The starting design was a 65-residue, three-helix minibinder that lay against the β-strands of a DUF1934 domain-containing protein.

Target sequence: MIRVHTKIIQAGETLQTELEAKIESIEWKVENEQLALSYQEKETQTKVDLLVSNGEIQLFRKGEVASQLLFQHQKKTKGRYQLAQGQEILFEIKTKNVEVSSDWKKISFEYQLSQLGENLGEFTVNMEILKENIVQ

Starting binder sequence: MTREERRRERVEALIRRVFGVKDPRLVASLYEAAHRFYKRIREEQGPLSEPQADVAYFSYLLGPP

Folding the sequences together gives this model.
Amino acid sequence: MIRVHTKIIQAGETLQTELEAKIESIEWKVENEQLALSYQEKETQTKVDLLVSNGEIQLFRKGEVASQLLFQHQKKTKGRYQLAQGQEILFEIKTKNVEVSSDWKKISFEYQLSQLGENLGEFTVNMEILKENIVQ
Amino acid sequence: MTREERRRERVEALIRRVFGVKDPRLVASLYEAAHRFYKRIREEQGPLSEPQADVAYFSYLLGPP
Repeated sequence: MIRVHTKIIQAGETLQTELEAKIESIEWKVENEQLALSYQEKETQTKVDLLVSNGEIQLFRKGEVASQLLFQHQKKTKGRYQLAQGQEILFEIKTKNVEVSSDWKKISFEYQLSQLGENLGEFTVNMEILKENIVQ
Repeated sequence: MTREERRRERVEALIRRVFGVKDPRLVASLYEAAHRFYKRIREEQGPLSEPQADVAYFSYLLGPP
């Protein structure tokens, strides 16, 4: 089980959401020192794949909007969004922080999303992995 | 025009502007997916103000899981 709490700030408004989902796969990748996990948001049938390192998160979202997001602690990266019919949109990601607990069960990141200088929103994400053995 | 119809117009306009989508079928499809997410949030948290509802649709389209 994974619990995901998100705080979204957009156009001066704040929304907080919480999701609990079954972890479909979880694997510690010794060679890369990475945690790989996946889950699905049932209401939207959105699949999420994560690759988590100290200071870096790669997020792959599959649904009506597919995306590949890279978060690097205190760095700017790009968000790649893919729509039906092969349309692709790029956004800028400015990551404030990426934090992973020593047991890898708590993952936190904060970022701003922008397009051509326009702030599209600010996101704070806290993930907690429940009742799983990560290190083998 | 109803509240829901005005919201749909706002959300679809945002989809066209931010994603650059011109195909009305794709705009409608993206709206419907975001609408399912909005309904989940409303069911879990109760009524949202119209600005908060807009954030819910927008966060599905651009946000994390």

Binder Val18, Phe19 and Leu62 gathered on a hydrophobic patch around target Phe91. The second helix ran past target Glu64, Glu41 and Thr17, while the third crossed target Ile8 and Leu15 before a short tail ending in two prolines. All structures and outcomes described here came from computation, not measurement. Each trial mutated the best design so far, called the working design.

In trial 1, the binder bearing L14R was predicted to outperform the starting design. Leu14, in the first helix, had no steady contact, whereas arginine just reached target Gln10. A long polar side chain may have better suited that amide, and binder Leu62 also gained packing against target Phe123. The mutation was kept.

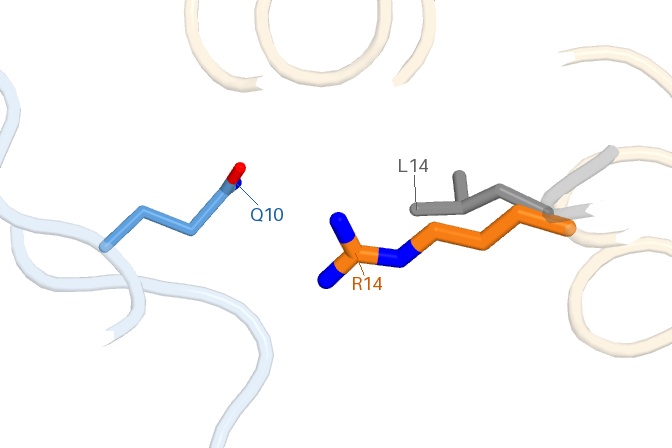
L14R beside target Gln10, with the old side chain in gray, the new one in orange and the target in blue. In every panel, a dashed line is a polar contact in that particular model; the text follows the consensus of the predictions, so the two can differ.

Computationally, the binder carrying F58M in trial 2 bound more favorably than the working design. In the third helix, phenylalanine had grazed target Gln10 and Leu120; methionine grazed only Gln10. Its flexibility may have made room for binder Arg14, which now hydrogen-bonded to that glutamine. F58M was carried forward.

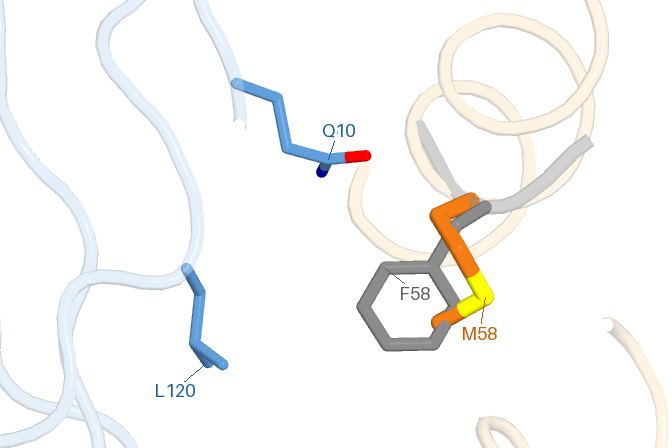
F58M with target Gln10 and Leu120.

In trial 3, E9A had no appreciable effect on predicted binding and was not kept. Neither residue at this first-helix position steadily touched the target. Binder Arg14 lost its hydrogen bond to target Gln10, suggesting that this bond was dispensable.

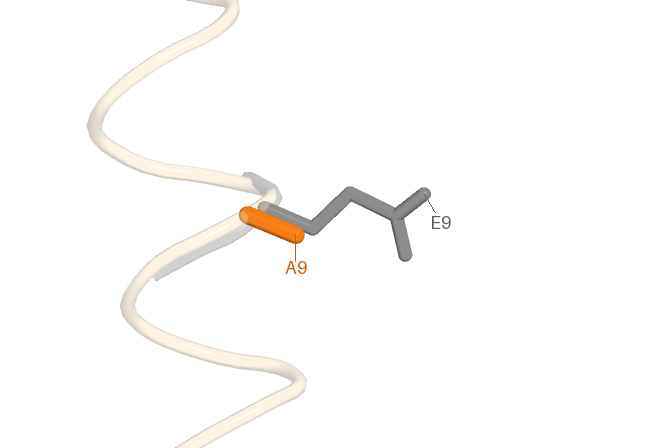
E9A, with no target residue close enough to be drawn.

With G63Y in trial 4, predicted affinity decreased. The tail glycine's backbone hydrogen bond to target Tyr111 gave way to tyrosine packing against target Thr6, Leu59, Phe109, Phe123 and Val125. However, binder Pro64 lost contact with target Phe109 and Tyr111, so the ring probably displaced its neighbor. Glycine was retained.

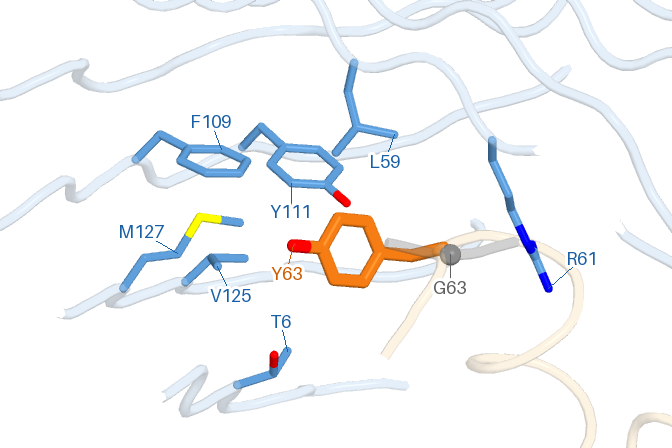
G63Y among target Thr6, Leu59, Phe109, Tyr111 and Val125.

In trial 5, the binder bearing L62P fell far short of the working design in the predictions and was discarded. Leu62, at the end of the third helix, had nestled against target Phe91, Leu113 and Leu120, of which proline reached only Leu120. It probably underfilled this hydrophobic site and may also have distorted the helix.

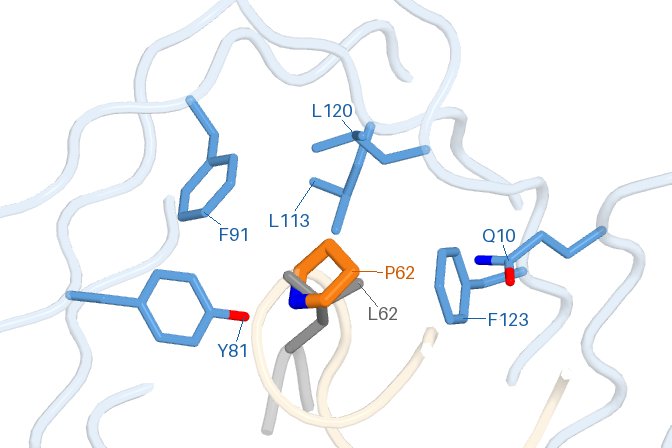
L62P with target Tyr81, Phe91, Leu113 and Leu120.

Computationally, the R14K/V55I/Y60D binder of trial 6 bound comparably to the working design, which stayed unchanged. Lys14 only brushed target Gln10, while Ile55 added target Glu13 and Thr14 to valine's contacts. Asp60 exchanged tyrosine's packing on target Thr44 and Arg61 for a salt bridge with that arginine, but sat near the like charge of target Glu41. Gains and losses may have cancelled.

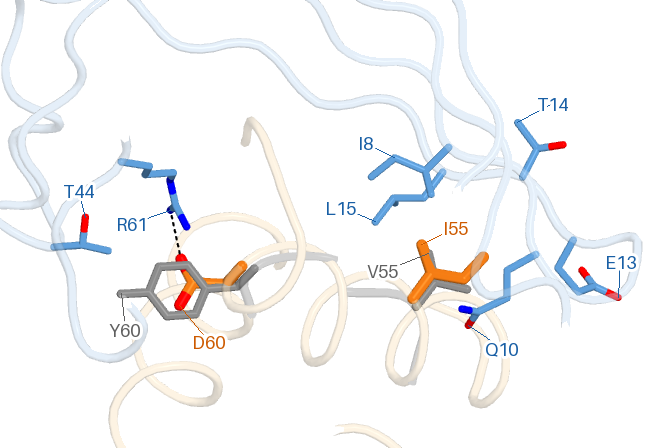
V55I and Y60D with target Ile8, Glu13, Leu15, Thr44 and Arg61.

In trial 7, G20F/L48D/A56L greatly weakened predicted binding and was dropped. In the loops, Phe20 lay against target Gln115, and Asp48 lost leucine's contact with target Leu15, which binder Leu56 now met from the third helix. Losing a flexible glycine or swapping a hydrophobic contact for a charge could each have been costly, but neither was tested alone.

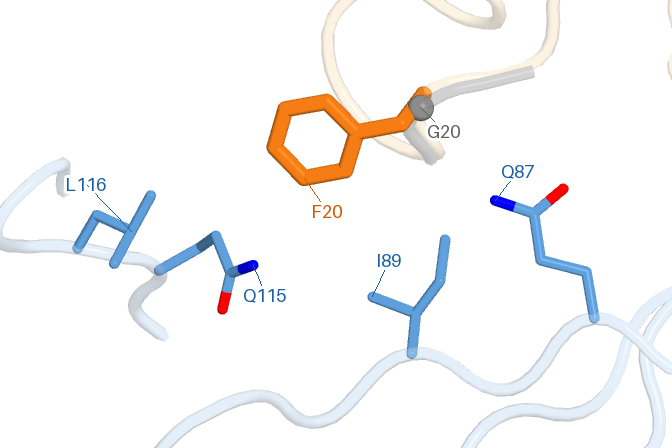
G20F with target Gln87, Ile89, Gln115 and Leu116.

With L62Y in trial 8, predicted affinity held. Tyrosine preserved leucine's contacts with target Phe91, Leu113 and Leu120 and added Phe123. The site apparently accepted an aromatic ring without rewarding it, and leucine stayed.

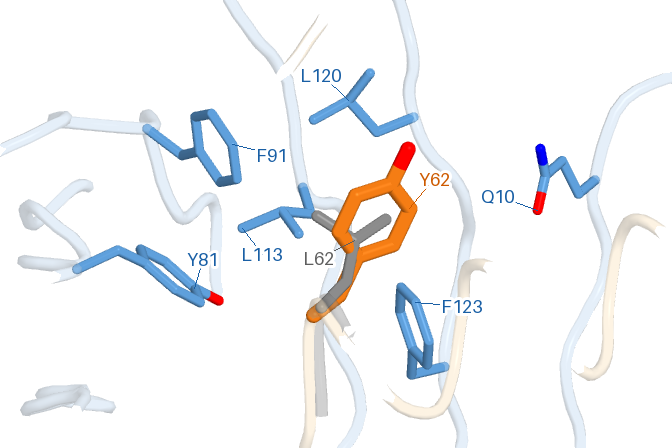
L62Y with target Phe91, Leu113, Leu120 and Phe123.

In trial 9, the binder bearing R40K/Q45N/L61D was predicted to underperform the working design by a wide margin and was set aside. Lys40 hydrogen-bonded to target Thr17 and Glu18 but lacked arginine's salt bridge to target Glu41. Asn45 preserved the bond to the target Gln16 backbone. Asp61 bonded through its backbone to target Tyr81, but brought a charge where leucine had skirted target Val65. The cost could not be assigned to one mutation.

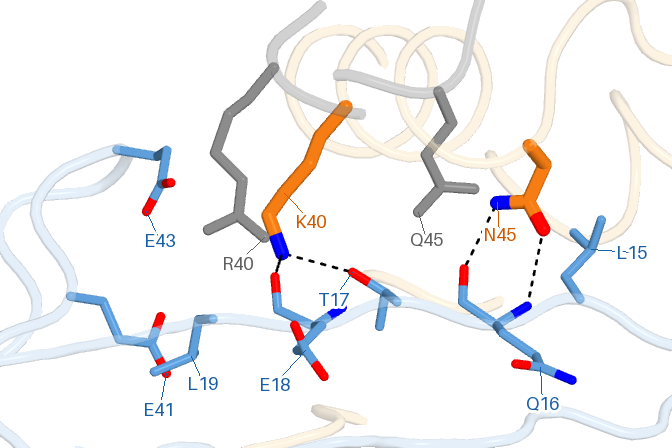
R40K and Q45N with target Gln16, Thr17, Glu18, Glu41 and Glu43.

Computationally, the binder carrying L61W in trial 10 bound far less favorably than the working design and was rejected. Leucine had only lightly touched target Arg61, Val65 and Tyr81; tryptophan pressed on Val65 and formed a backbone hydrogen bond to Tyr81. Binder Leu30 lost contact with target Glu64, so the bulky double ring may have nudged the second helix away.

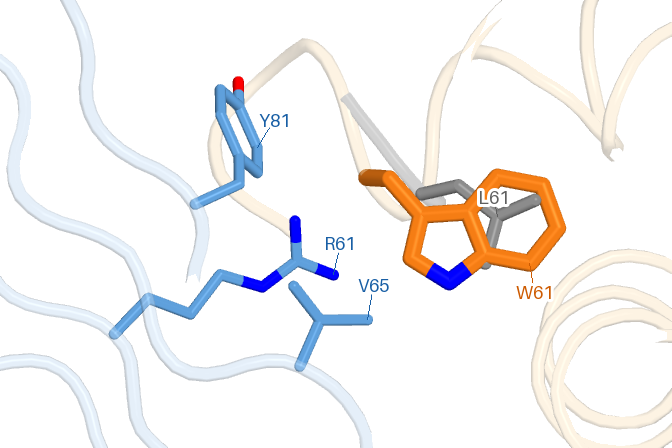
L61W with target Arg61, Val65 and Tyr81.

In trial 11, P64R weakened predicted binding and was not adopted. The tail proline had rested on target Leu59, Phe109 and Tyr111. Arginine instead touched target Phe123 and paired with target Glu41, but lay near the positive target Arg61. Binder Arg40 lost its own bridge to Glu41, so the new pair probably just replaced an existing one.

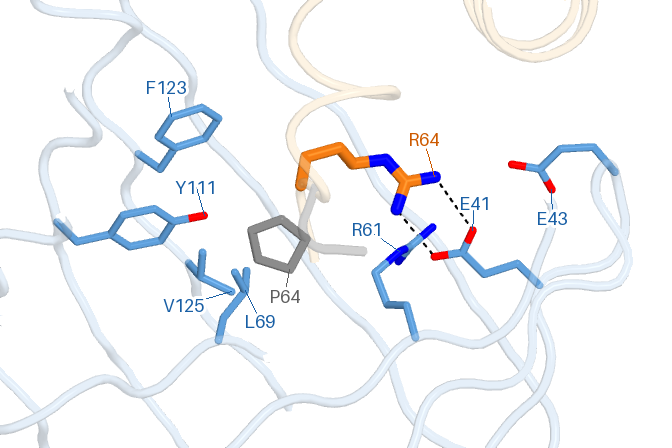
P64R with target Glu41, Arg61, Tyr111 and Phe123.

As a result of A56Q/S59Y/G63Q in trial 12, predicted affinity fell sharply, and the set was dropped. Gln56 packed against target Leu15, Tyr59 spread from target Ile8 to Thr6 and Thr17, and Gln63 hydrogen-bonded to target Arg61 in place of Tyr111. Together the larger residues may have shifted the second helix, which lost its packing on target Glu64 and its salt bridge to target Glu41.

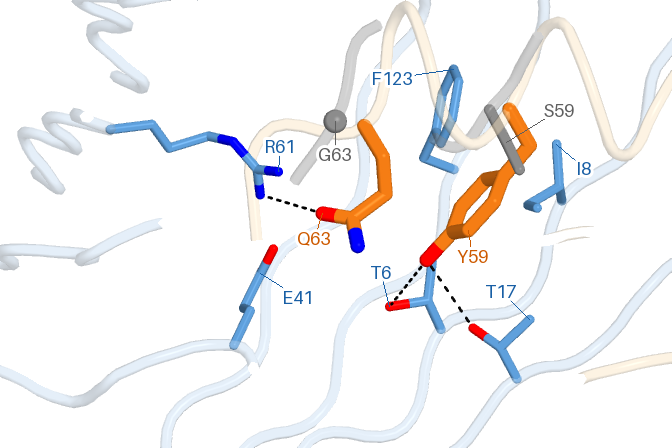
S59Y and G63Q with target Thr6, Ile8, Thr17 and Arg61.

In trial 13, the binder bearing S59L was predicted to perform like the working design and was not kept. Leucine extended serine's contact with target Ile8 to Thr17 and Phe123. Neighboring binder Tyr60 lost its hydrogen bond to target Thr46 and its packing on target Arg61, perhaps offsetting the gain.

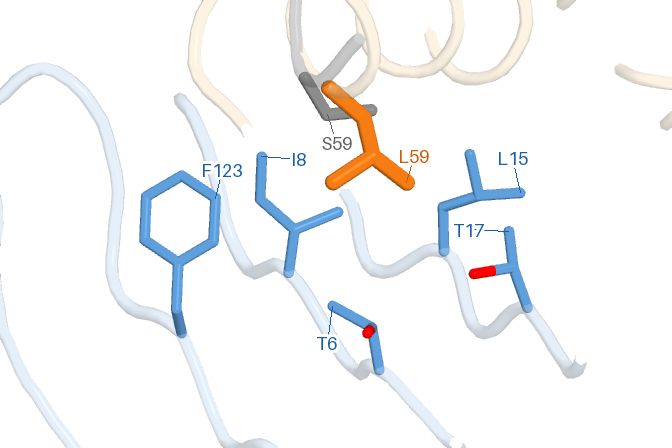
S59L with target Ile8, Thr17 and Phe123.

Computationally, the L62A binder of trial 14 bound much less favorably than the working design, so leucine remained. Alanine kept the backbone hydrogen bond to target Tyr81 but lost the packing against target Phe91, Leu113 and Leu120. Taken with proline and tyrosine, this suggested that the site needed a large hydrophobic side chain.

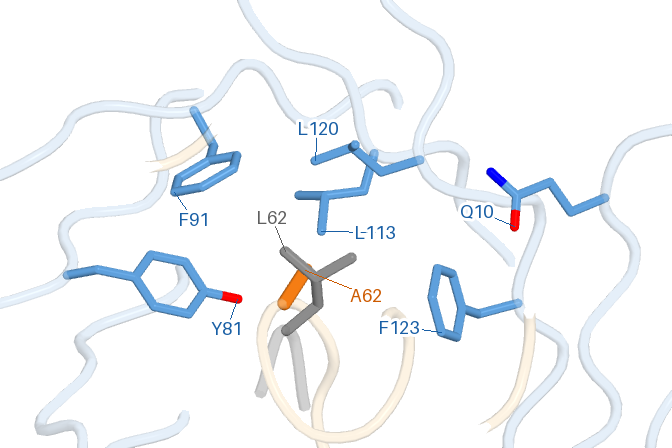
L62A with target Tyr81, Phe91, Leu113 and Leu120.

In trial 15, I41A severely weakened predicted binding and was discarded. From the second helix, isoleucine had covered target Thr17, which alanine scarcely reached. Nonpolar packing on the threonine probably mattered, although this small contact change did not fully explain so large an effect.

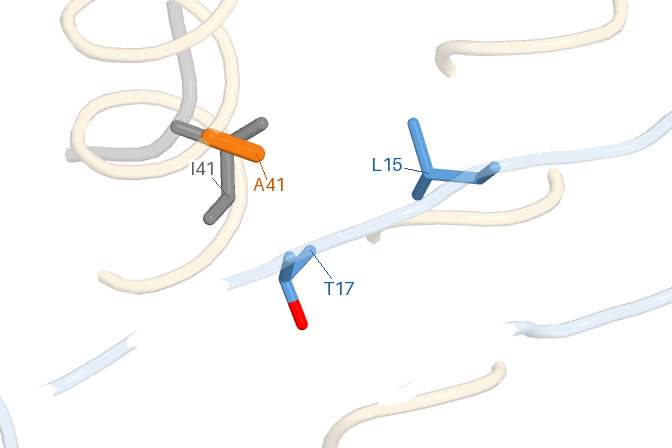
I41A with target Leu15 and Thr17.

With V55F in trial 16, predicted affinity decreased, and valine was retained. It had sat among target Ile8, Gln10 and Leu15, whereas phenylalanine traded Leu15 for target Ile9. Since isoleucine had been tolerated in combination, a compact branched shape seemed to fit these strands better than a ring.

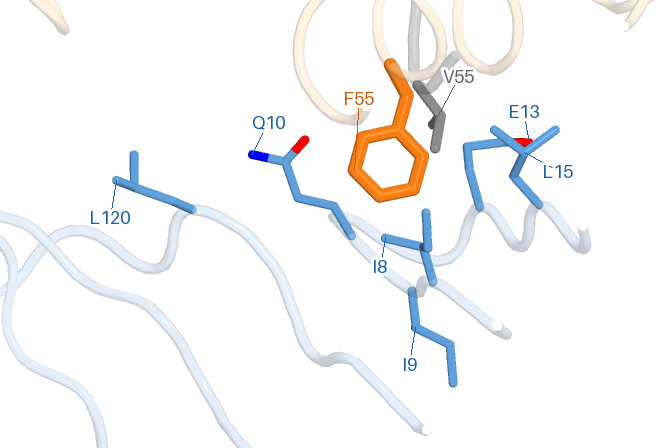
V55F with target Ile8, Ile9, Gln10 and Leu15.

In trial 17, the binder bearing V21P was predicted to match the working design and was not carried forward. Proline firmed up valine's faint contact with target Leu83, and its loop neighbors Gly20 and Lys22 gained backbone hydrogen bonds to target Gln87. These additions brought no evident benefit.

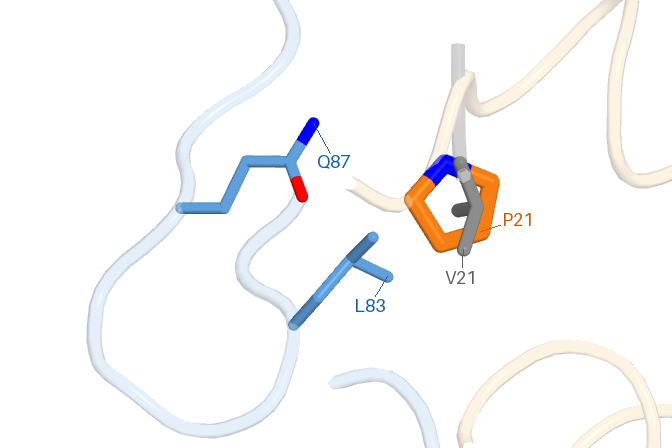
V21P with target Leu83 and Gln87.

Computationally, the binder carrying R14T/F37Q/L61F in trial 18 bound far less favorably than the working design and was set aside. Thr14 lost arginine's hydrogen bond to target Gln10, and Gln37, in the second helix, only grazed target Glu41 and Thr44. Phe61 packed against target Val65 and bonded through its backbone to target Tyr81. Binder Leu30 left target Glu64 and binder Arg40 lost its bridge to target Glu41, suggesting a loosened second helix, though no single mutation could be blamed.

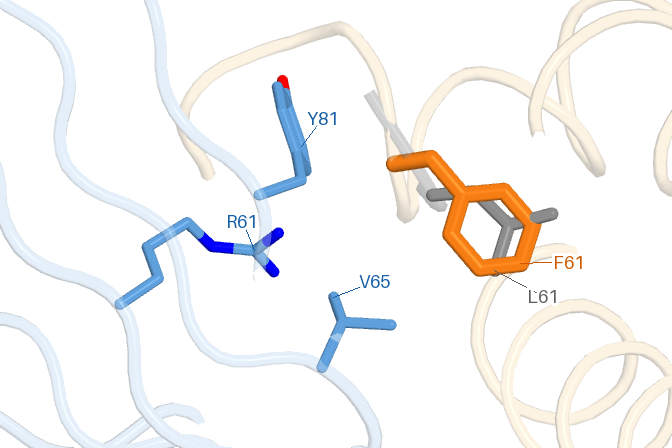
L61F with target Arg61, Val65 and Tyr81.

In trial 19, F37Y/L61Y/G63A improved predicted binding and was adopted. Phe37 had only skimmed target Thr17 and Thr44, whereas Tyr37 packed against target Leu19 and Glu41. Tyr61 settled on target Arg61 and Val65, with a backbone hydrogen bond to target Tyr81, and binder Leu30 stayed on target Glu64. Ala63 exchanged glycine's bond to target Tyr111 for packing on target Phe123. These modest enlargements may have filled gaps without crowding, but none could be credited alone.

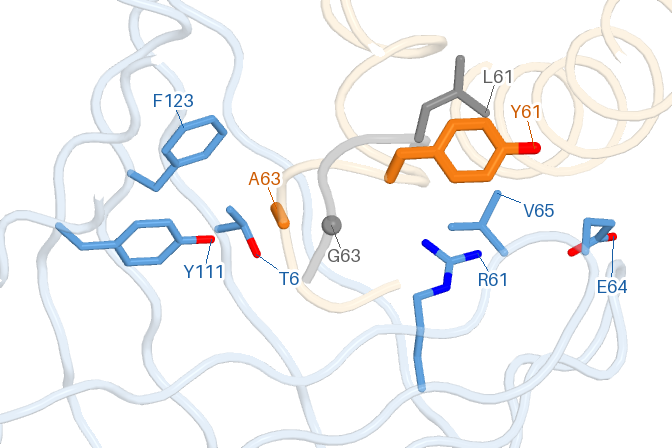
L61Y and G63A with target Arg61, Val65, Tyr111 and Phe123.

The best design overall carried L14R/F37Y/F58M/L61Y/G63A. It was predicted to bind far better than the starting design, with a confidently modelled interface.

Final binder sequence: MTREERRRERVEARIRRVFGVKDPRLVASLYEAAHRYYKRIREEQGPLSEPQADVAYMSYYLAPP

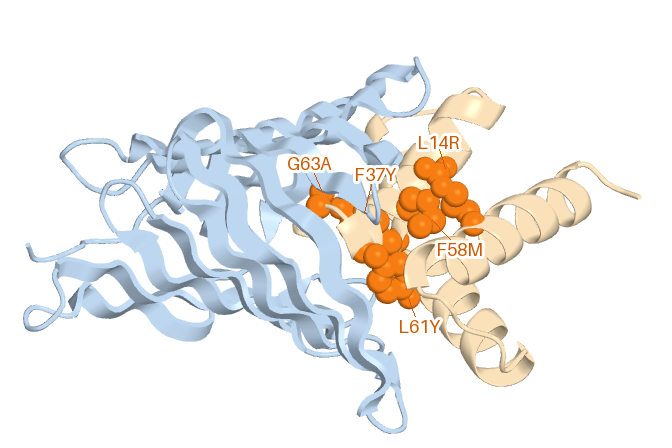
The final complex, with the target in pale blue, the binder in pale orange and side chains that differ from the start as orange spheres.

Overall, the predictions favored well-fitted hydrophobic residues along the target's strands: a large one at binder position 62 against target Phe91 and Leu113, isoleucine at 41 over target Thr17, and a compact branched one at 55 between target Ile8 and Leu15. They also favored binder Arg14 and Met58 near target Gln10, and binder Tyr37, Tyr61 and Ala63 as a set. The best model retained binder Val18 and Phe19 on the hydrophobic patch, Pro64 in the tail, and the salt bridge from binder Arg40 to target Glu41.

The predictions disfavored alanine at binder position 41, alanine or proline at 62, phenylalanine at 55, tryptophan at 61, tyrosine at 63 and arginine at 64. Every variant that lost the contact between binder Leu30 and target Glu64 fared far worse, although that loss may have been a symptom rather than a cause. Added bulk often made new contacts without improving predicted binding, and appeared most useful when the second helix and tail remained seated.